# Designing a Minibinder for a Bacterial 3-Isopropylmalate Dehydratase Small Subunit

Our target was the small subunit of bacterial 3-isopropylmalate dehydratase, an enzyme of leucine biosynthesis; the chain used may be one domain of it. We started with these two sequences.

Target: MIVRGRVQRFGADINTDYIIAAQHKAASLDVARMARHTFEDIDPGFVDRVQAGDVVVAGPNFGCGSSRETAPRVLQACGISAVVAPTYGRIFFRNAINVGLPVIECDTTGIEQDDVIEIDVEHGRVTVEERGLQRTATPLPDVMRALLEAGGLANYLRRHGDLVLPSSDRINN

Starting binder: SDDLDDLSPDEIFEREFERFADRFFFDDDEEKEDLYDTAYNAFREILEHLGGDISPEEILKIVLKVLELLEEVYNQ

The predicted pose of the binder on its target:
């Protein structure tokens, strides 16, 4: 699984309320509508600038706070293909895996806005060719990589969970 | 079993989540609530994809598979 995209650069301590403010989470379960407000308090131009395939690159503690799966979902809806940060909020990290958003633990020093970044998720390699940067990411456990490849927990179970198609004729025998 | 026939899909989920939660150590209440929402959202997404008449036994199987996978993710 190779991710390649343009960097959208952020700093440290990006709380999930900065990703999507609480007022928008409470008002709607429509992810597409919430996505129009992604990062609006700290980067009001983000939603007009972002392109499908872009990669969020941030400082430490990305996704601190609590937003359940809403924060990674709105990033996906904006077209973000992965996040790279040296550390993450634990709840955000797990929720990103569960919705199929790649989260890469890696040193991001010197990676800048509009750089082209390439991520080999399986081998934990992060490359910014124009900067001459190549870094090794913290390995993901096998189960988490499998969830990312499937596109999240629900997709994984639909493909690999051995779920039976509806069968009304069996239960009465 | 026949006792499943008296339960709605959400009641089957609630019962099994509480049984799962009784044997699971959470760092705090927020982590339990997050796991609940994650499990419930996955369960509903799968049911809506399958559609139609889904037997109570199949609903139970879906819930147990969701919880089993989430337990594996948590133990990483």
């Amino acid at each position: 699984m190779i991710v390649r995209g343009r960097v959208q650069r952020f700093g440290a301590d990006i709380n999930t309320d900065y990703i999507i403010a609480a007022q928008h989470k409470a008002a709607s379960l429509d992810v597409a509508r919430m996505a129009r407000h992604t990062f609006e308090d700290i980067d009001p131009g983000f939603v007009d600038r972002v392109q499908a395939g872009d990669v969020v690159v941030a400082g430490p503690n990305f996704g601190c706070g609590s937003s359940r799966e809403t924060a990674p979902r709105v990033l996906q809806a904006c077209g973000i293909s992965a996040v790279v940060a040296p550390t993450y909020g634990r709840i955000f990290f797990r929720n990103a895996i569960n919705v199929g958003l790649p989260v890469i633990e890696c040193d991001t020093t010197g990676i800048e806005q509009d750089d082209v970044i390439e991520i080999d998720v399986e081998h934990g390699r992060v490359t910014v060719e124009e900067r001459g940067l190549q870094r090794t990411a913290t390995p993901l456990p096998d189960v988490m990589r499998a969830l990312l490849e499937a596109g999240g927990l629900a997709n994984y179970l639909r493909r690999h969970g051995d779920l039976v198609l509806p069968s009304s004729d069996r239960i009465n025998n | 079993s026949d006792d499943l026939d008296d339960l709605s899909p959400d009641e089957i989920f609630e019962r099994e989540f509480e049984r799962f939660a009784d044997r699971f150590f959470f760092d705090d209440d927020e982590e339990k609530e997050d796991l609940y929402d994650t499990a419930y959202n996955a369960f509903r997404e799968i049911l809506e994809h399958l559609g139609g008449d889904i037997s109570p036994e199949e609903i139970l199987k879906i819930v147990l598979k969701v919880l089993e996978l989430l337990e594996e993710v948590y133990n990483q």

Everything said here about structure and binding was computed, not measured at the bench.

The site joined several target helices to nearby loops. It offered five arginines (Arg68, Arg73, Arg90, Arg94 and Arg158) and a greasy area around Val143, Leu147, Leu153, Leu157 and Leu163. The 76-residue binder met it mainly with its second and third helices. In each round, substitutions were made on the current lead, the best design so far.

## Round 1: Positions 41, 53 and 65

This round put histidine in place of Asn41, phenylalanine in place of Asp53 and phenylalanine in place of Lys65. Against the current lead, the triple variant was predicted to lose on affinity, by a wide margin. The lead stayed.

On helix 2, Asn41 had packed against the target's Glu69, which histidine only grazed. Loop residue Asp53 gave up a slight touch on Pro166. On helix 3, Phe65 gained packing on Leu157, His160 and Val164. Elsewhere, the binder's Asp34 lost its salt bridge with Arg94, Thr38 its packing on Asn98, and Ile46 its packing on Ala154. The lost charge pair may be part of the reason.

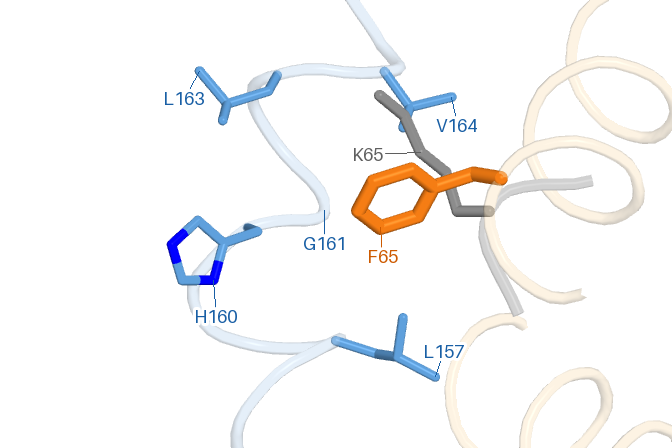
Phenylalanine (orange) in place of Lys65 (gray), with the target's Leu157, His160, Gly161, Leu163 and Val164 in blue. Only one of the repeated predictions is pictured each time, with dashes for its possible hydrogen bonds; the text follows the consensus of the predictions, so the two can differ.

## Round 2: Positions 31, 38 and 60

Next came aspartate in place of Glu31, serine in place of Thr38 and alanine in place of Leu60. The trio is worth a look, because it was predicted to improve binding to the target. It became the current lead.

On helix 2, Glu31 had formed a salt bridge with the target's Arg90; Asp31 paired with both Arg90 and Arg94. Ser38 kept the hydrogen bond to Asn95 but not the packing on Asn98. Position 60, on helix 3, had no steady contact before or after, while Val66 gained packing on Leu153. The extra charge pair may have helped, but the three changes came together.

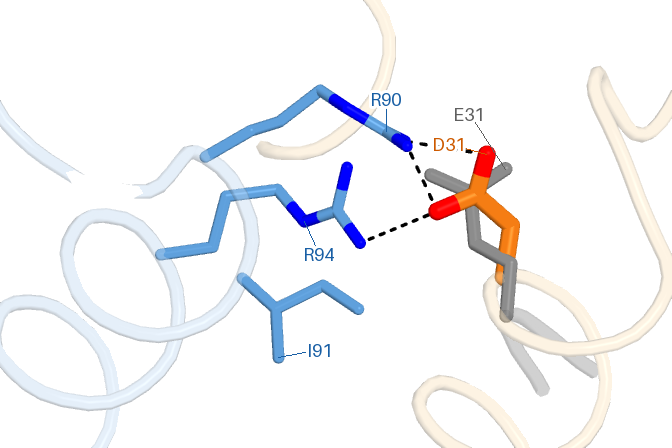
Aspartate in place of Glu31, with the target's Arg90, Ile91 and Arg94.

## Round 3: Positions 30 and 45

Here arginine went in place of Glu30 and tyrosine in place of Glu45, both on helix 2. Relative to the current lead, the pair was predicted to bind worse. The lead stayed.

Glu30 had packed on the target's Ile91; Arg30 sat close to Arg90, a like charge. Glu45 had paired with Arg73 and packed on Ala154. Tyr45 kept Ala154 and added packing on Arg158 and a hydrogen bond to Asn155, but being uncharged it could not replace the salt bridge, a likely part of the cost. His49 also lost its hydrogen bond to Arg158, and Val66 its packing on Leu153.

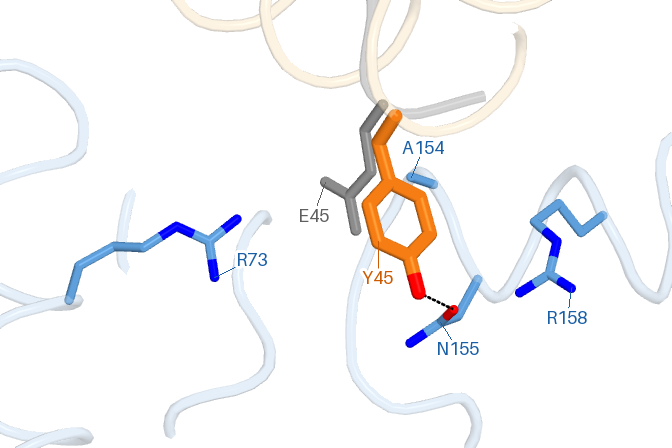
Tyrosine in place of Glu45, with the target's Arg73, Ala154, Asn155 and Arg158.

## Round 4: Positions 34, 46 and 72

The substitutions were leucine in place of Asp34, valine in place of Ile46 and arginine in place of Glu72. Next to the current lead, this variant was predicted to bind the target much worse. The lead stayed.

Asp34, on helix 2, had packed on the target's Ile91, paired with Arg94 and hydrogen-bonded to Asn95. Leucine kept only the packing; without a charge it had nothing to pair with Arg94, which probably hurt. Val46 held Ala154 and Leu157 but lost Leu163. Arg72, on helix 3, still packed on Val143. Nearby, Asp31 lost its link to Arg94 and Glu30 its packing on Ile91.

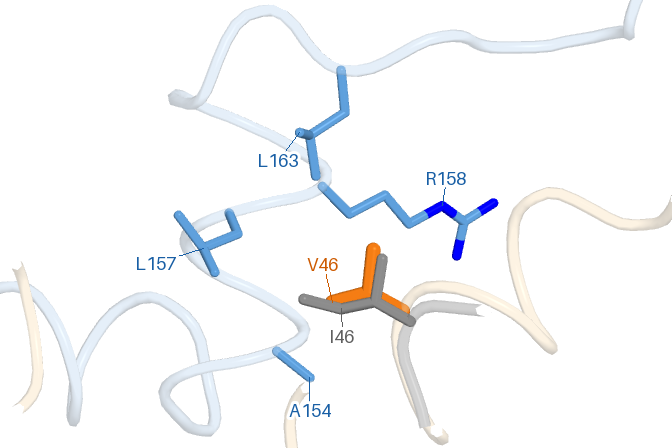
Valine in place of Ile46, with the target's Ala154, Leu157, Arg158 and Leu163.

## Round 5: Positions 31, 49 and 73

This round set tyrosine in place of Asp31, glutamate in place of His49 and leucine in place of Val73. Together they were expected to weaken the complex with the target. The lead stayed.

Tyr31 made no steady contact, so the salt bridges with Arg90 and Arg94 were gone. On helix 2, His49 had packed on and hydrogen-bonded to Arg158; Glu49 only packed. On helix 3, Val73 had grazed the target's Asn98, Val143, Met144 and Leu147, and the larger leucine packed on the last two. Ile46 gained Arg158, but Asp37 lost its salt bridge with Arg68. The contacts don't show which loss mattered most.

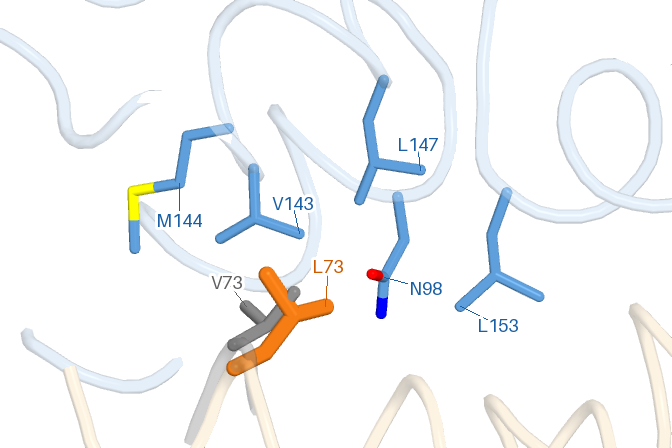
Leucine in place of Val73, with the target's Asn98, Val143, Met144, Leu147 and Leu153.

## Round 6: Positions 31 and 49

We now had threonine in place of Asp31 and aspartate in place of His49. Taken together, they were predicted to be roughly binding-neutral. The lead stayed.

Thr31 merely brushed the target's Arg94, giving up both salt bridges. Asp49 swapped histidine's hydrogen bond for a salt bridge with Arg158, still packing there, and the binder's Glu45 paired with Arg158 too. Leu69 lost its packing on Leu147. The new charge pairs may have offset those lost at position 31.

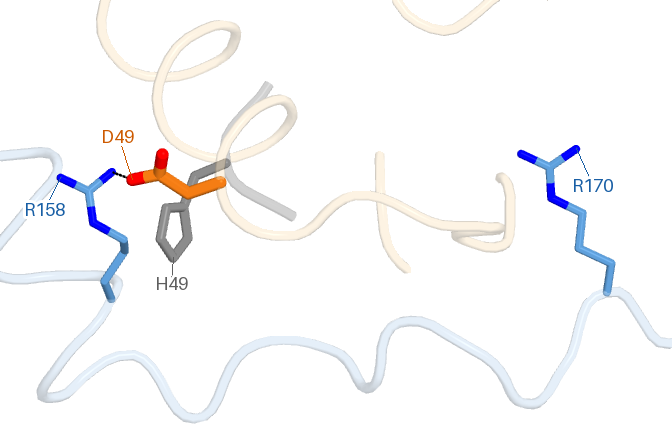
Aspartate in place of His49, with the target's Arg158 and Arg170.

## Round 7: Positions 37 and 65

Lysine came in place of Asp37, and glutamate in place of Lys65. Against the current lead, the double variant was predicted to lose heavily on affinity. The lead stayed.

Asp37, on helix 2, had packed on and paired with the target's Arg68; Lys37 put a like charge there. On helix 3, the Lys65 side chain had hydrogen-bonded to the backbone of Gly161, with packing on Gly161 and Leu163. Glu65 only skimmed that loop, including the acidic Asp162. Glu58 gained packing on Leu163. Repulsion between like charges probably contributed.

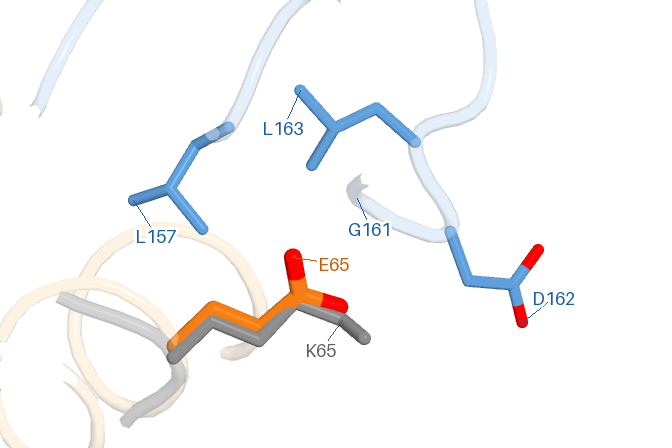
Glutamate in place of Lys65, with the target's Leu157, Gly161, Asp162 and Leu163.

## Round 8: Positions 66 and 72

Two helix 3 substitutions followed: methionine in place of Val66 and tyrosine in place of Glu72. The pair is worth a look, because it was predicted to impair binding to the target severely. The lead stayed.

Val66 had packed on the target's Leu153 and Leu157; Met66 kept only Leu157. Tyr72 packed on Val143, as glutamate had. Ala42 picked up Leu153, while Leu69 lost Leu147 and Gln76 lost Val143. These modest shifts do not explain so large a drop.

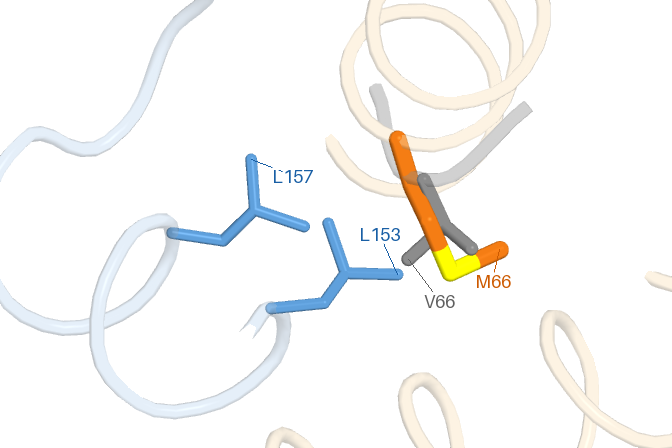
Methionine in place of Val66, with the target's Leu153 and Leu157.

## Round 9: Positions 49 and 69

Tyrosine was placed in place of His49 and methionine in place of Leu69. Relative to the current lead, the pair was predicted to bind about the same. The lead stayed.

Tyr49 packed on the target's Arg158 without histidine's hydrogen bond. On helix 3, Leu69 had packed on Leu147, Leu153, Tyr156 and Leu157; Met69 kept all but Leu147. Ala42 gained Leu153 as Val66 lost it. Methionine is also greasy and similar in size, which may be why little changed.

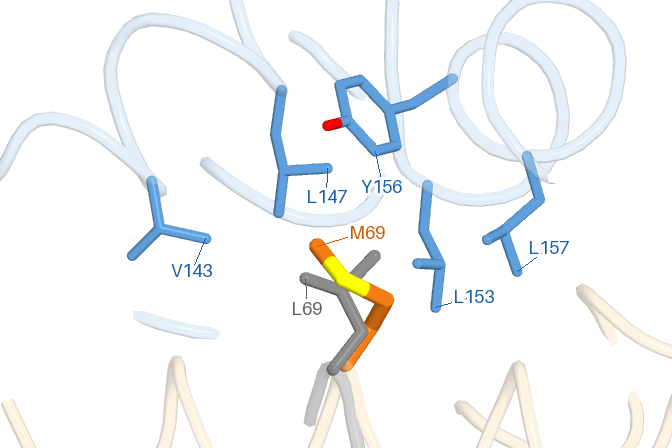
Methionine in place of Leu69, with the target's Val143, Leu147, Leu153, Tyr156 and Leu157.

## Round 10: Positions 37, 45 and 72

The set was proline in place of Asp37, leucine in place of Glu45 and arginine in place of Glu72. Next to the current lead, this variant was predicted to bind the target much worse. The lead stayed.

Pro37 still packed on the target's Arg68, and Leu45 on Ala154, but neither could form the salt bridges their acidic predecessors had made with Arg68 and Arg73. That lost charge pairing is a plausible cause. Arg72 kept its packing on Val143, and His49 lost its hydrogen bond to Arg158.

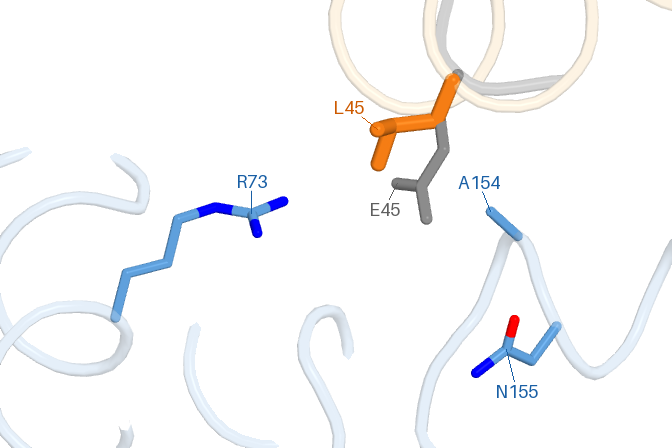
Leucine in place of Glu45, with the target's Arg73, Ala154 and Asn155.

## Round 11: Positions 21, 31 and 72

Lysine went in place of Ala21, glutamate in place of Asp31 and lysine in place of Glu72. Together they were expected to leave the complex with the target about unchanged. The lead stayed.

Position 21, on helix 1, had no steady contact either way. Glu31 kept salt bridges with the target's Arg90 and Arg94, as its matching charge would allow. Lys72 still packed on Val143. His49 lost its hydrogen bond to Arg158, with no clear penalty.

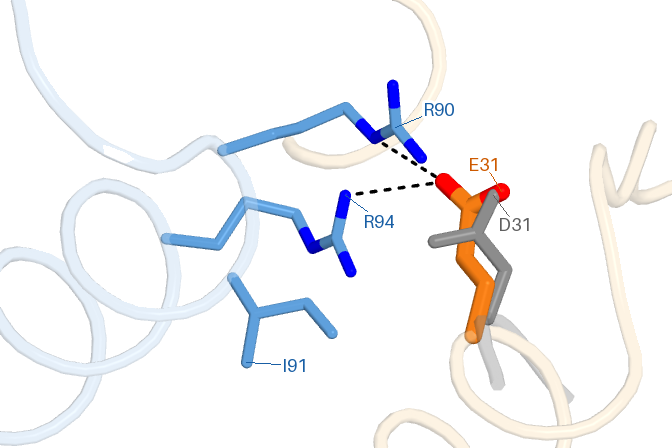
Glutamate in place of Asp31, with the target's Arg90, Ile91 and Arg94.

## Round 12: Positions 30 and 50

On helix 2, lysine stood in place of Glu30 and isoleucine in place of Leu50. Taken together, the two were predicted to be roughly binding-neutral. The lead stayed.

Lys30 just grazed the target's Ile91, where glutamate had packed. Ile50 kept Leu50's packing on Pro166 and added Leu165. Leucine and isoleucine are equal in size and similarly greasy, which fits the small effect.

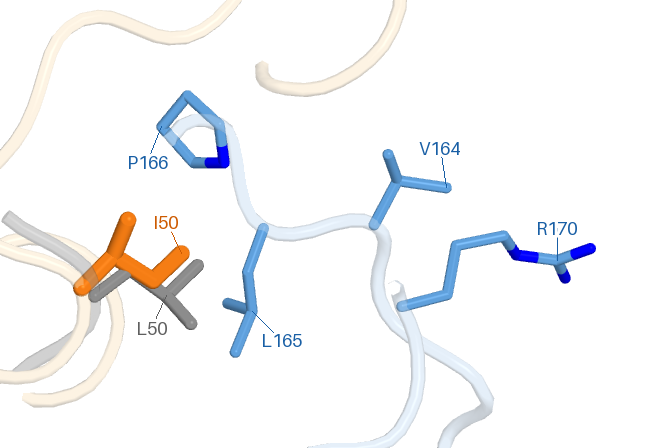
Isoleucine in place of Leu50, with the target's Val164, Leu165, Pro166 and Arg170.

## Round 13: Positions 49, 65 and 72

Aspartate was in place of His49, glutamine in place of Lys65 and leucine in place of Glu72. Against the current lead, the triple variant was predicted to tie, more or less, on affinity. The lead stayed.

Asp49 again packed on and paired with the target's Arg158, joined by Glu45. Gln65 packed on Leu157 but lost lysine's hydrogen bond to the Gly161 backbone and its packing on Gly161 and Leu163. Leu72 still packed on Val143. The added charge pairs may have balanced the loss at 65.

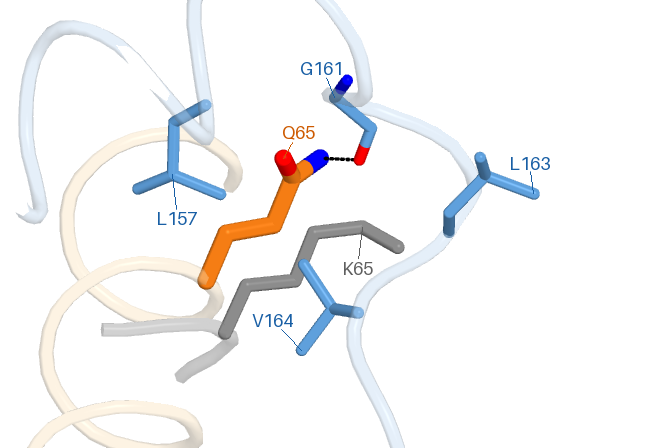
Glutamine in place of Lys65, with the target's Leu157, Gly161, Leu163 and Val164.

## Round 14: Positions 30, 38 and 73

Glycine replaced Glu30, and alanine came in place of both Ser38 and Val73. The trio is worth a look, because it was predicted to impair binding to the target badly. The lead stayed.

Before, Glu30 had packed on the target's Ile91, Ser38 had hydrogen-bonded to Asn95, and Val73 had lightly touched Asn98, Val143, Met144 and Leu147. Afterwards the model gave no placement reliable enough to read contacts from. All three new side chains are smaller, which may have left too little to hold on with.

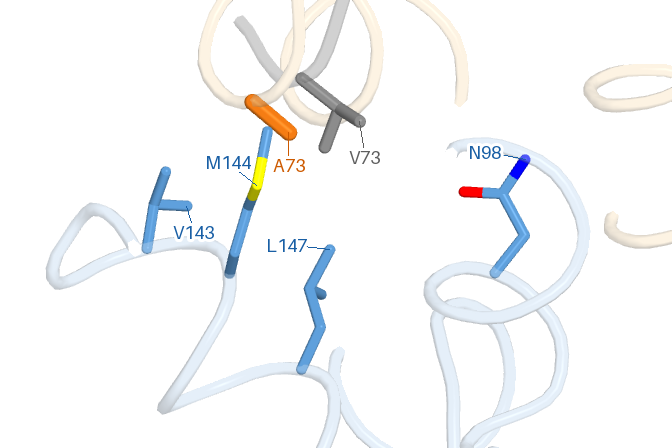
Alanine in place of Val73, with the target's Asn98, Val143, Met144 and Leu147.

## Round 15: Positions 27 and 49

Serine was in place of Asp27 and leucine in place of His49. Relative to the current lead, the pair was predicted to bind about the same. The lead stayed.

Ser27, in the loop before helix 2, brushed the target's Arg90 just as aspartate had. Leu49 packed on Arg158 but, being nonpolar, lost the hydrogen bond. Packing there may count for more than that bond.

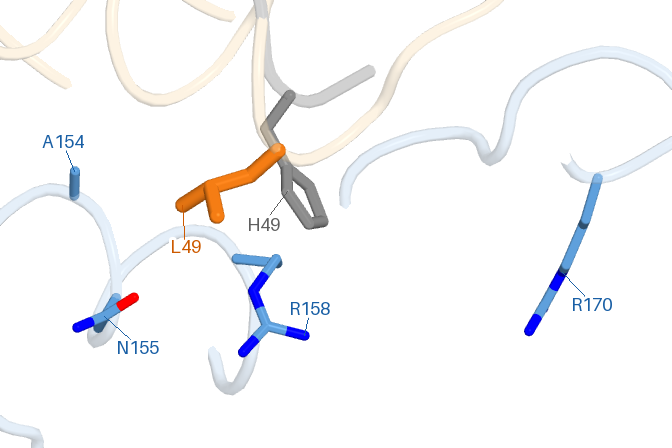
Leucine in place of His49, with the target's Ala154, Asn155, Arg158 and Arg170.

## Round 16: Positions 50 and 70

Phenylalanine came in place of Leu50 and threonine in place of Leu70. Next to the current lead, this variant was predicted to bind the target much worse. The lead stayed.

The whole binder shifted on the target. Phe50 moved from Pro166 to Leu157, Arg158 and Gly161; on helix 3, Thr70 packed on Met144 instead of Leu153. Asp34 gained packing on Arg68 and a hydrogen bond to its backbone, and Leu35 packed on Arg94. Lost were Glu30's packing on Ile91 and Lys65's contacts with the Gly161 backbone and Leu163. Phenylalanine's bulk may have driven the shift.

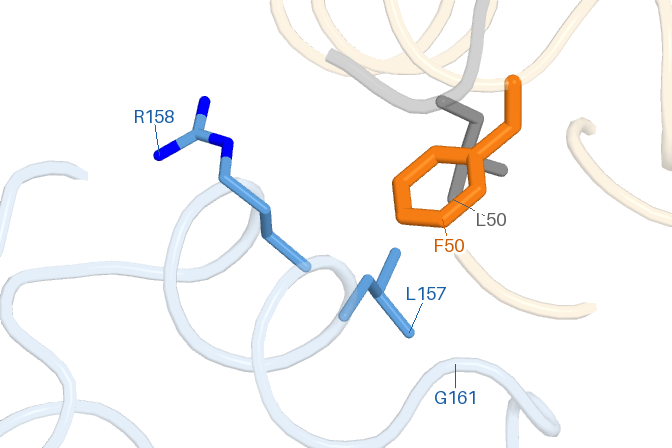
Phenylalanine in place of Leu50, the old binder laid onto the new pose, with the target's Leu157, Arg158 and Gly161.

## Round 17: Positions 46 and 69

Leucine was set in place of Ile46 and valine in place of Leu69. Together they were expected to strengthen the complex with the target. This variant became the current lead.

On helix 2, Leu46 kept Ile46's packing on the target's Ala154, Leu157 and Leu163 and added Arg158. On helix 3, Val69 held Leu147, Leu153 and Tyr156 but let go of Leu157. Ala42 gained Leu153 and Val73 gained Val143, while Val66 lost Leu153. The broader greasy packing may have helped, though neither substitution can be credited alone.

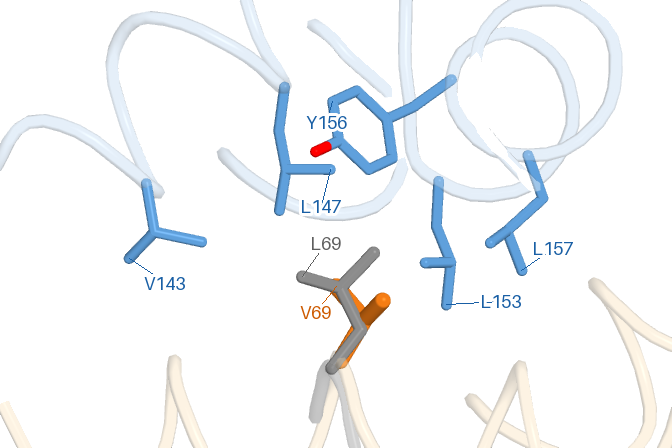
Valine in place of Leu69, with the target's Val143, Leu147, Leu153, Tyr156 and Leu157.

## Round 18: Positions 49, 57 and 61

Aspartate was in place of His49, lysine in place of Glu57 and phenylalanine in place of Lys61. Taken together, they were predicted to be roughly binding-neutral. The lead stayed.

Asp49 and Glu45 both paired with the target's Arg158. On helix 3, position 57 stayed free of steady contact, while Phe61 newly packed on Leu163. Asp34 gained packing on Arg68, but Lys65 lost its hydrogen bond to the Gly161 backbone. Gains and losses may simply have cancelled.

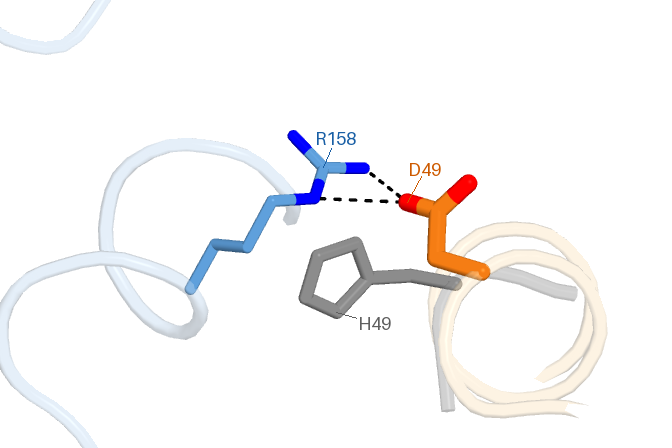
Aspartate in place of His49, with the target's Arg158.

## The Best Design, and What the Target Wants

The overall best was the round 17 design, predicted to bind far better than the start. It carried Asp31, Ser38, Leu46, Ala60 and Val69.

Final binder: SDDLDDLSPDEIFEREFERFADRFFFDDDEDKEDLYDSAYNAFRELLEHLGGDISPEEIAKIVLKVLEVLEEVYNQ

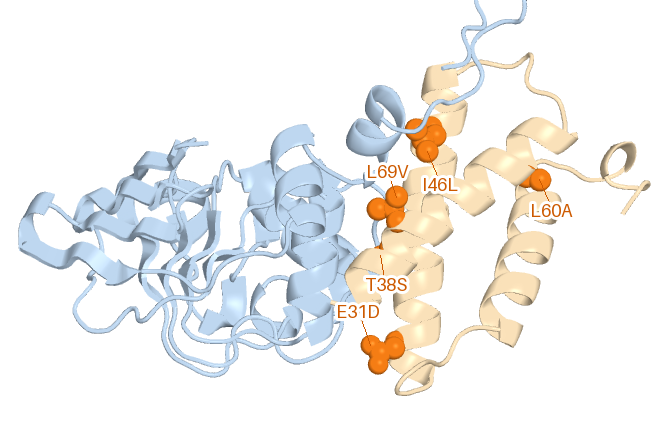
The whole final complex, target pale blue and binder pale orange, with side chains that differ from the start as orange spheres.

This target wants acids facing its arginines. The predictions favor keeping Asp34, Asp37 and Glu45 opposite Arg94, Arg68 and Arg73: every variant that replaced one ranked worse, though always alongside other changes. Position 31 suits aspartate or glutamate, but threonine was tolerated when Asp49 came with it.

It also wants fitted greasy side chains. Leucine at 46 and valine at 69 arrived together in an improved design, and methionine at 69 was tolerated. Keep Val66, Leu70 and Val73, whose replacements appeared only in losing combinations. At 50, leucine or isoleucine suits; phenylalanine came with a shifted pose.

Some positions are forgiving. Position 49 accepted aspartate, tyrosine or leucine against Arg158, and position 72 accepted lysine or leucine. Lys65 could become glutamine, but glutamate and phenylalanine there came with large losses. Serine at 38 is a sound choice for reaching Asn95.

Above all, the predictions favor avoiding positive charge near Arg68, lost acids along helix 2, and wholesale trimming of contact side chains. Because every round combined changes, these remain leads for single-substitution tests, not settled rules.